# Mutations in a minibinder against a UspA domain-containing protein

The target was a UspA domain-containing protein from Alphaproteobacteria, modelled with the sequence: MNNDPVAPESEDRCAEPKGRNDRIFLCVVDNTAECENAVYFAARRTARTGGRLALLYIMEPAEFQHWMSVEEKMREEAREEAESYLQQYSSKVQEWNDEIPTLYVREGKPAETILALINEEPRISILVLGAGTDKKGPGPLVTSIGGKMSGKFPIPITIVPGNLSQEQLDLLT

The starting design was a 63-residue minibinder: HKTAYEEALEALAQRLEERYGSELVEGLPYLFRDPETGDNYYVTLIYEDGKLRIEEAQVISVR

Folding the sequences together gives this model.
Amino acid sequence: MNNDPVAPESEDRCAEPKGRNDRIFLCVVDNTAECENAVYFAARRTARTGGRLALLYIMEPAEFQHWMSVEEKMREEAREEAESYLQQYSSKVQEWNDEIPTLYVREGKPAETILALINEEPRISILVLGAGTDKKGPGPLVTSIGGKMSGKFPIPITIVPGNLSQEQLDLLT
Amino acid sequence: HKTAYEEALEALAQRLEERYGSELVEGLPYLFRDPETGDNYYVTLIYEDGKLRIEEAQVISVR
């Protein structure tokens, strides 16, 4: 009789590796026009490198008036919106890659929340952000990370411009 | 006869390639903190003969 180890029912059972790689590209999802380019880029990169895709939606605490029944309803509506955006992009990723991405919903200040997740999940190797390219600028998250938070992130951050066509993204990936 | 700056960028490119391999792409900017020096870079990359090189670099946190 072999002393077969008890085959634990692993709760961290990921989807079967594609290309034998356990690394994660983390892409931040929001309601901006540039978000689709960032998700598409990340999906193409995970498919080509054999990594996995994770999508993160961050609910900013808009008001910490926070423990009254009105605020609880506002938080629930924000979570429903977050889940709606994540499901829409998850569906796109499944069409593009034939895989289901890992989905994260978090609440907090964006740059700090991303950093906390990267520290919590060491398999995250690349962060992917979309950047606006019009008069509004690249957005507060990219600006914060490029400025006062730039020295705190332990992984490379890919900046994906929102004005690239899918054909241009295909050439880059 | 390479400058010290050029040698530092070559060393950075080697560390990026060793640590991240083909996860990095040409043609897009990266924000990257070098864990050995603590310097922050805004870089674009190029692959020449299958080796990663830094095409352009801008040091963000200069001390």

The site on the target comprised strand residues, including F25, I126 and I157 to I159, helical residues such as F41, R45, S150 to K152 and L172, and loop residues such as R23, S125 and P156. Each trial mutated the best design so far, termed the reference. All structures and binding effects here were inferred by computation, not observed.

## Trial 1: E23L and R33K

The binder's loop residue E23 became leucine, and R33 in its first strand became lysine. Their contacts were unknown, since the starting design could not be placed reliably on the target. The variant's binding was assessed as weaker than the reference's in the prediction. It too lacked a dependable pose, leaving no structural explanation.

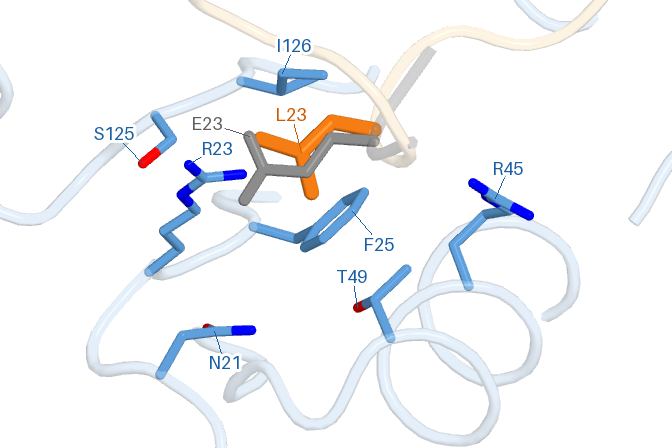
E23L, with the old side chain in gray, the new one in orange, and target residues including R23, F25 and I126 in blue. Throughout, dashed lines are the polar contacts of just the one model drawn; the text goes by what most predictions agree on, which may be fewer bonds.

## Trial 2: Y20E

Y20E exchanged an aromatic residue in the binder's first helix, also without assignable contacts, for an acidic one. With Y20E in place, predicted binding fell. The complex remained too uncertain to show why.

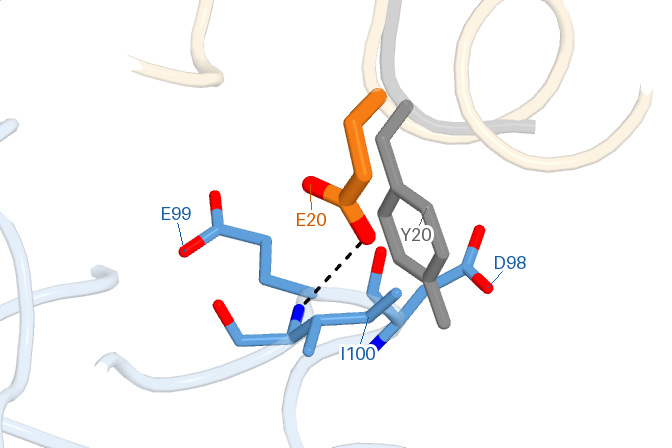
Y20E near target D98, E99 and I100, with the old binder laid onto the new pose.

## Trial 3: E23D and I60N

Two loop residues of the still unplaced starting design were changed: E23D shortened an acidic side chain, and I60N made a hydrophobic one polar. As a variant of the reference, this was predicted to be a far stronger binder, and both mutations were carried forward.

A defined pose emerged. Binder D23 formed a salt bridge with target R23, lay against target R23, F25 and I126, and made a backbone hydrogen bond to target R45. Binder N60 only grazed target G146. The charge pairing plausibly anchored the loop, although this trial alone could not divide the credit.

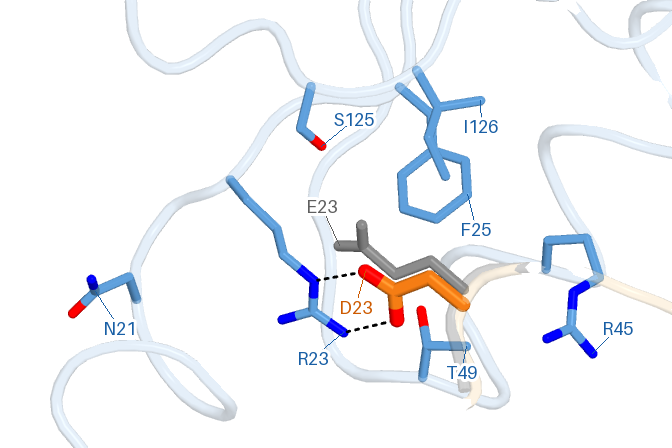
E23D among target R23, F25, R45 and I126.

## Trial 4: D23N and P29I

D23N neutralized the partner of target R23, while P29I replaced a loop proline that rested on target I159 and shared a backbone hydrogen bond with it. Carrying both, the binder was predicted to be far weaker than the reference. No reliable pose remained. Loss of the charge, of proline's rigidity, or of both may have been responsible.

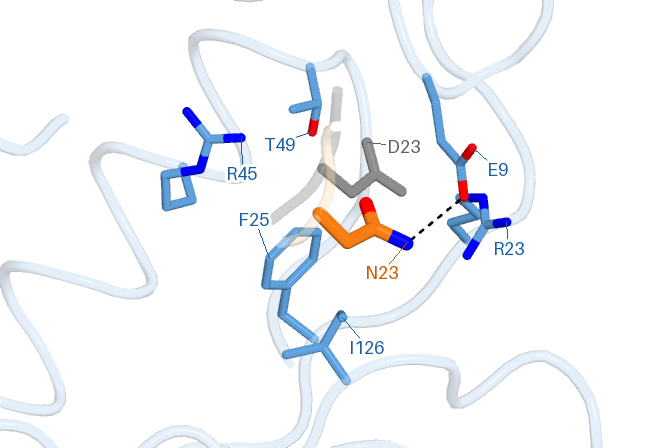
D23N with target R23, F25, R45 and I126.

## Trial 5: D23E

D23E restored glutamate where aspartate had contacted target R23, F25, R45 and I126. For this variant, binding was expected to be weaker than the reference's. Glutamate kept the salt bridge and packing, but hydrogen-bonded to target S125 in place of R45, and binder R19 gained a backbone hydrogen bond to target R23. The shorter acid perhaps positioned the loop better. This variant differed from the start only by I60N yet had a defined pose, suggesting that N60 also contributed.

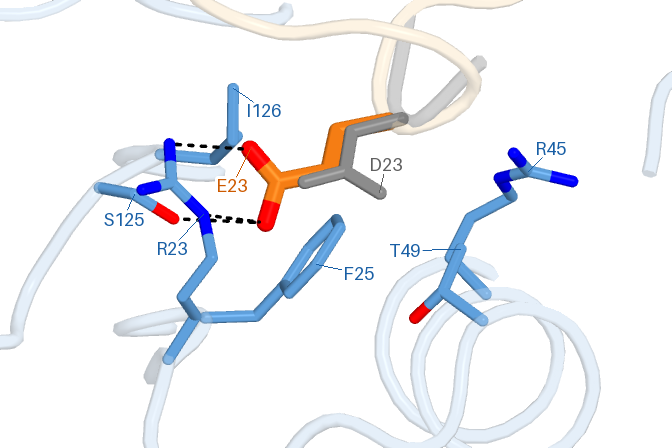
D23E beside target R23, F25, S125 and I126.

## Trial 6: L31K and N40E

These mutations put charges on the binder's first and second strands. L31 had paired its backbone with target I157 and packed against I157 and I159, while N40 had touched target S150. When the variant was assessed, its computed binding was far weaker than the reference's, and its placement was uncertain. Lysine would probably suit the target's isoleucines poorly, but its effect was not separated from that of N40E.

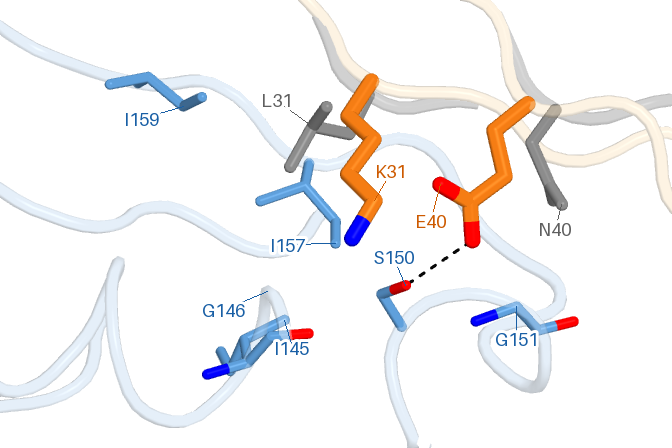
L31K and N40E with target S150, I157 and I159.

## Trial 7: V25K and P29I

V25K replaced a binder loop valine lying against target F41 and R45, and P29I again removed the proline at target I159. With the pair in place, modelled binding fell sharply. No trustworthy pose was obtained, and either mutation could have unsettled the loop.

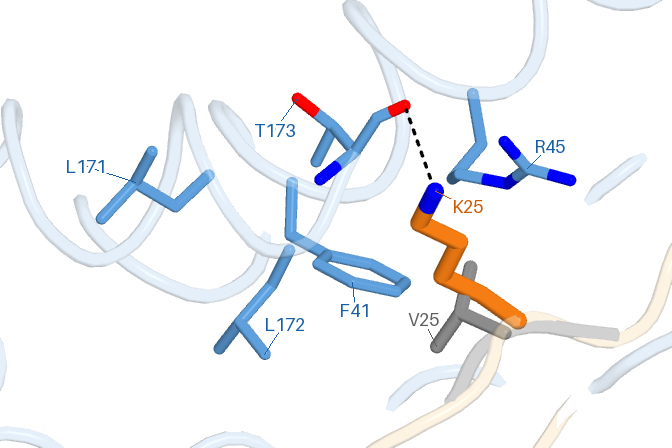
V25K near target F41, R45, L171 and L172.

## Trial 8: V25K

V25K was next made alone, changing only the side chain that met target F41 and R45. This variant of the reference was a far weaker predicted binder and could not be placed reliably. Lysine was thus sufficient for a large loss, probably because it put a positive charge beside the target's arginine in place of compact hydrophobic packing.

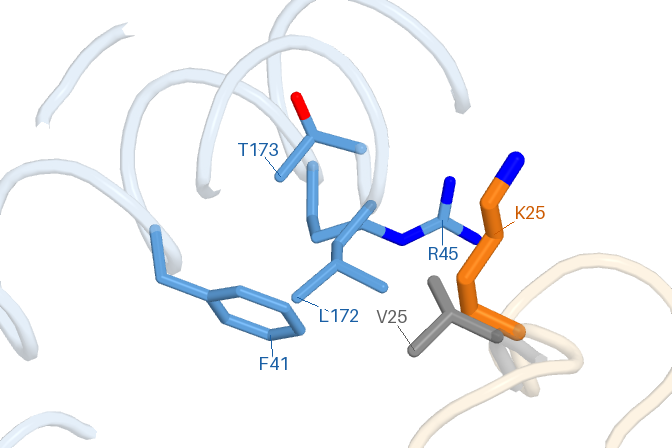
V25K with target F41, R45, L172 and T173.

## Trial 9: L28I and N40T

Binder loop residue L28, which contacted target F41, T158, P161 and L172, became isoleucine, and N40, against target S150, became threonine. Carrying these mutations, the binder was predicted to be stronger, and it became the reference.

I28 touched only target F41 and L172, T40 brushed target S150 and G151, and binder Y20 gained packing against target I126. Since the mutated residues had not enlarged their contacts appreciably, the benefit may have come from shape, as β-branched side chains restrict the backbone.

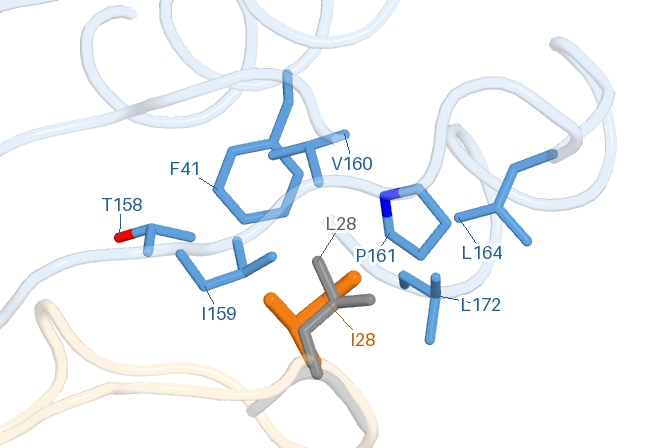
L28I among target F41, T158, P161 and L172.

## Trial 10: D23L and I28W

D23L removed the acid paired with target R23, and I28W enlarged the side chain against target F41 and L172. Binding was expected to be far weaker than the reference's. L23 retained packing without the salt bridge, while W28 additionally reached target V160 and P161 and hydrogen-bonded to T158. The binder shifted, losing contacts that included V25 with target F41 and the P29 backbone bond to target I159. Added bulk and lost charge were both plausible causes.

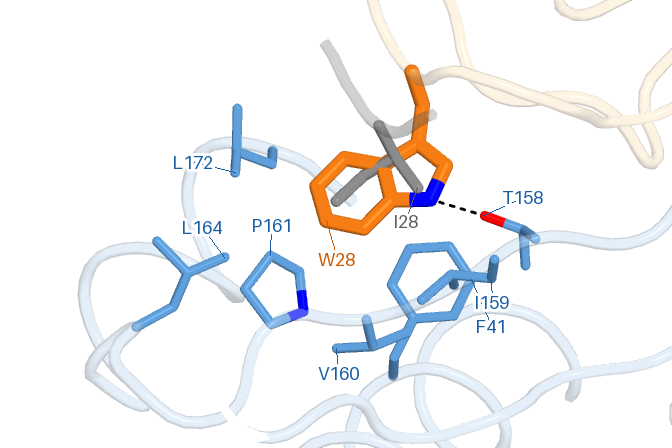
I28W with target F41, T158, V160, P161 and L172.

## Trial 11: I28Y and P29W

Aromatic residues replaced binder I28, which lay against target F41 and L172, and P29, whose backbone bonded to target I159. On assessment, the variant's predicted binding was far below the reference's. It had no credible pose, possibly because this stretch of loop could not accommodate two large rings.

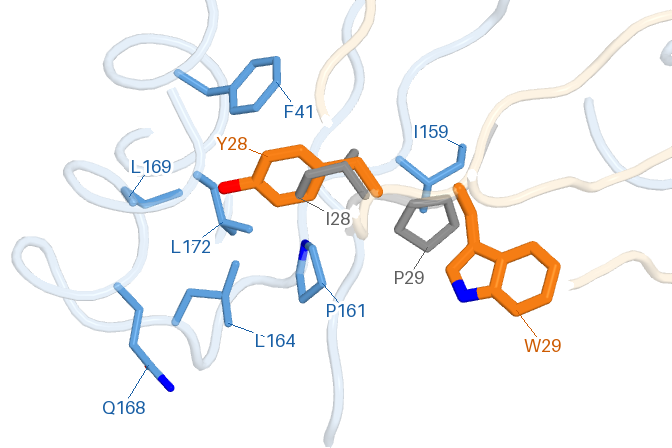
I28Y and P29W laid onto the earlier design's pose, near target F41, I159 and L172.

## Trial 12: I28L

I28L returned leucine to the position facing target F41 and L172, leaving T40 unchanged. With this mutation in place, computed binding fell steeply. Leucine touched the same residues. Elsewhere, binder Y20 left target I126, while binder L31 and T40 gained packing. These contacts did not readily explain so large a loss, but the comparison isolated a preference for isoleucine and pointed to L28I as the useful mutation in trial 9.

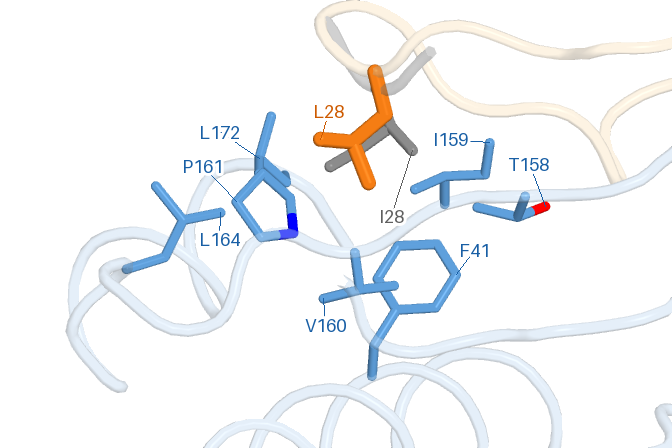
I28L beside target F41, P161 and L172.

## Trial 13: V25K

V25K was made in the reference bearing I28 and T40, where the valine still met target F41 and R45. The variant was modelled as a far weaker binder. Here a pose was available: lysine lost contact with target F41 and lay against R45, L172 and T173, and binder P29 lost its backbone bond to target I159. The closeness of the lysine and arginine charges supported repulsion as one cause.

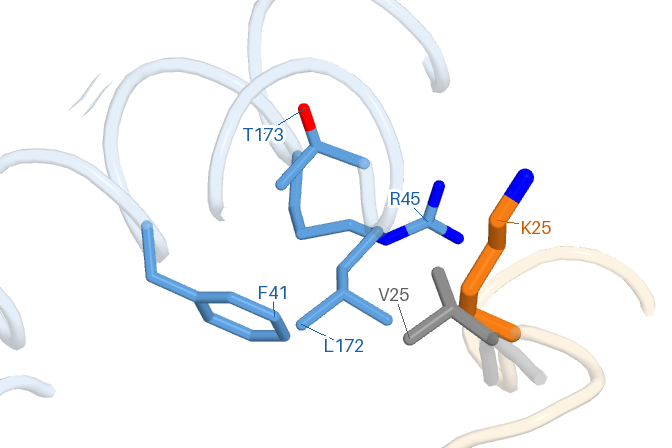
V25K alongside target F41, R45, L172 and T173.

## Trial 14: V25W and Y42W

Tryptophan replaced both binder V25, against target F41 and R45, and Y42, a second-strand residue in marginal contact with target I159. Carrying both, the binder was predicted to be much weaker than the reference. Its position was unresolved. Crowding at binder position 25 was plausible, though Y42W could not be excluded.

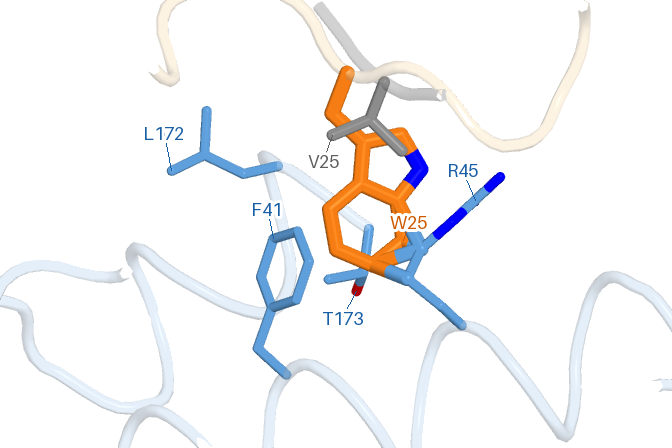
V25W near target F41, R45 and L172.

## Trial 15: D23Y and V25E

D23Y put a ring where aspartate had paired with target R23, and V25E put an acid where valine had met target F41 and R45. For this variant, expected binding was far weaker than the reference's, and no dependable pose emerged. Any attraction between glutamate and target R45 apparently failed to offset the removal of the aspartate and valine.

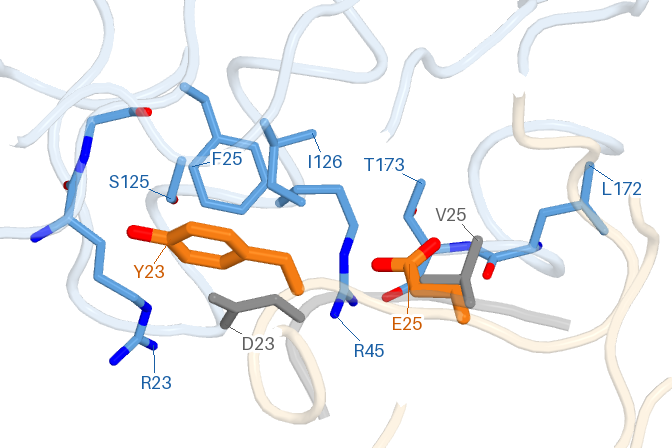
D23Y and V25E laid onto the earlier design's pose, near target R23, F25, R45 and I126.

## Trial 16: Y20L and I28V

Two binder side chains were made smaller: helical Y20, which rested on target I126 and P156, and I28, which rested on target F41 and L172. The variant's binding, assessed by prediction, was far weaker than the reference's. It could not be positioned with confidence. Reduced packing at either site might account for this, despite valine's retention of the β-branch.

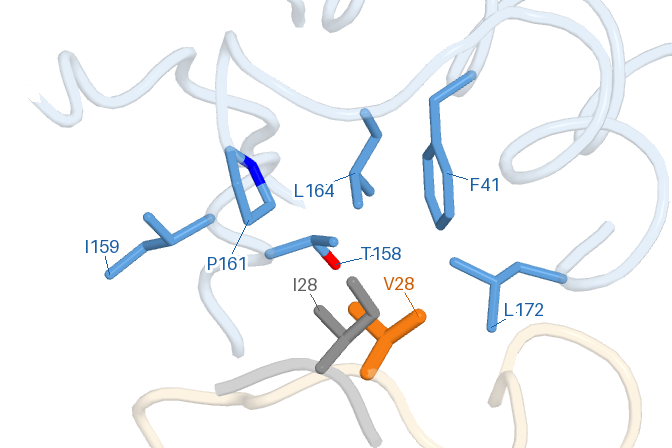
I28V with target F41, P161 and L172.

## Trial 17: R33W

R33W replaced a first-strand arginine that lay against target G151 and hydrogen-bonded to its backbone. With R33W in place, predicted binding rose, and the variant became the reference. Tryptophan kept both interactions and added packing against target K152, although binder Y20 lost contact with target I126. A neutral ring probably suited the lysine's aliphatic stem and positive charge better than arginine had.

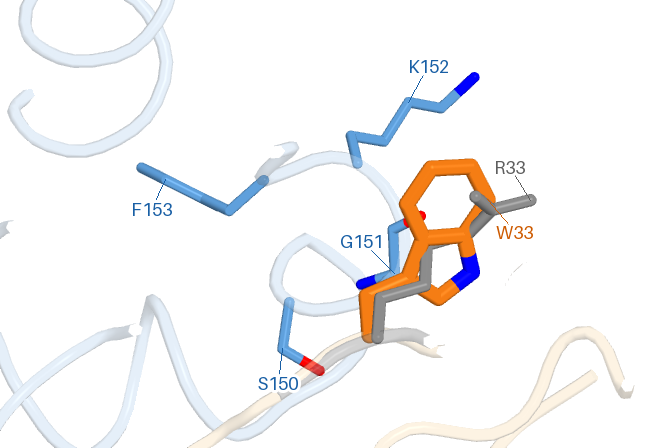
R33W beside target S150, G151, K152 and F153.

## Trial 18: I28L and Y30T

I28L again altered the contact with target F41 and L172, while Y30T shortened a first-strand residue lying on target T158. As a variant of the reference, this was a far weaker binder in the model. L28 additionally reached target T158, but T30 only skimmed target P156 to T158. Binder D23, L24 and V25 lost packing against target F25, P156 and R45, respectively, despite some gains elsewhere. Given trial 12, leucine could explain much of the loss, leaving the role of Y30T uncertain.

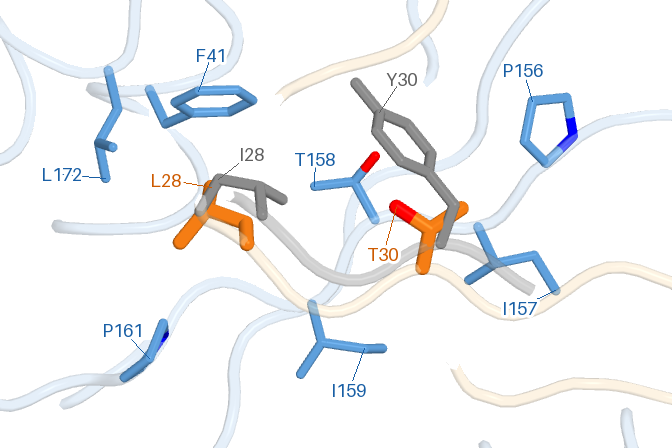
I28L and Y30T with target F41, P156, T158 and L172.

## The design carrying E23D, L28I, R33W, N40T and I60N

The best design of the series came from trial 17. It had a confidently modelled interface and was predicted to bind far better than the start.

Its sequence was: HKTAYEEALEALAQRLEERYGSDLVEGIPYLFWDPETGDTYYVTLIYEDGKLRIEEAQVNSVR

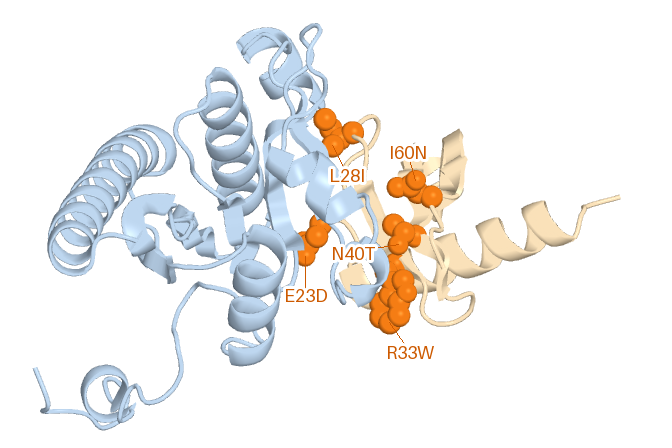
The whole final complex, with the target in pale blue, the binder in pale orange and side chains differing from the start as orange spheres.

The predictions favored a binder that ran along the target's strand, with backbone hydrogen bonds from P29 and L31 to target I159 and I157, and with Y30 and F32 against target T158 and P156. Binder Y20 and L24 also lay on target P156, while T40 and N60 hydrogen-bonded to target S150 and the backbone of G146. The individual contributions of most of these residues were not isolated.

The clearest predicted preferences were for a short acid at binder position 23 to pair with target R23, compact hydrophobic valine at 25 against target F41 and R45, isoleucine at 28 against target F41 and L172, and tryptophan at 33 over target G151 and K152. The predictions disfavored lysine at 25, and even the conservative choices of glutamate at 23 and leucine at 28. On the evidence of paired mutations only, they also argued against removing the charge at 23, placing large aromatics at 25 or 28, replacing P29, and introducing charges at 31 and 40.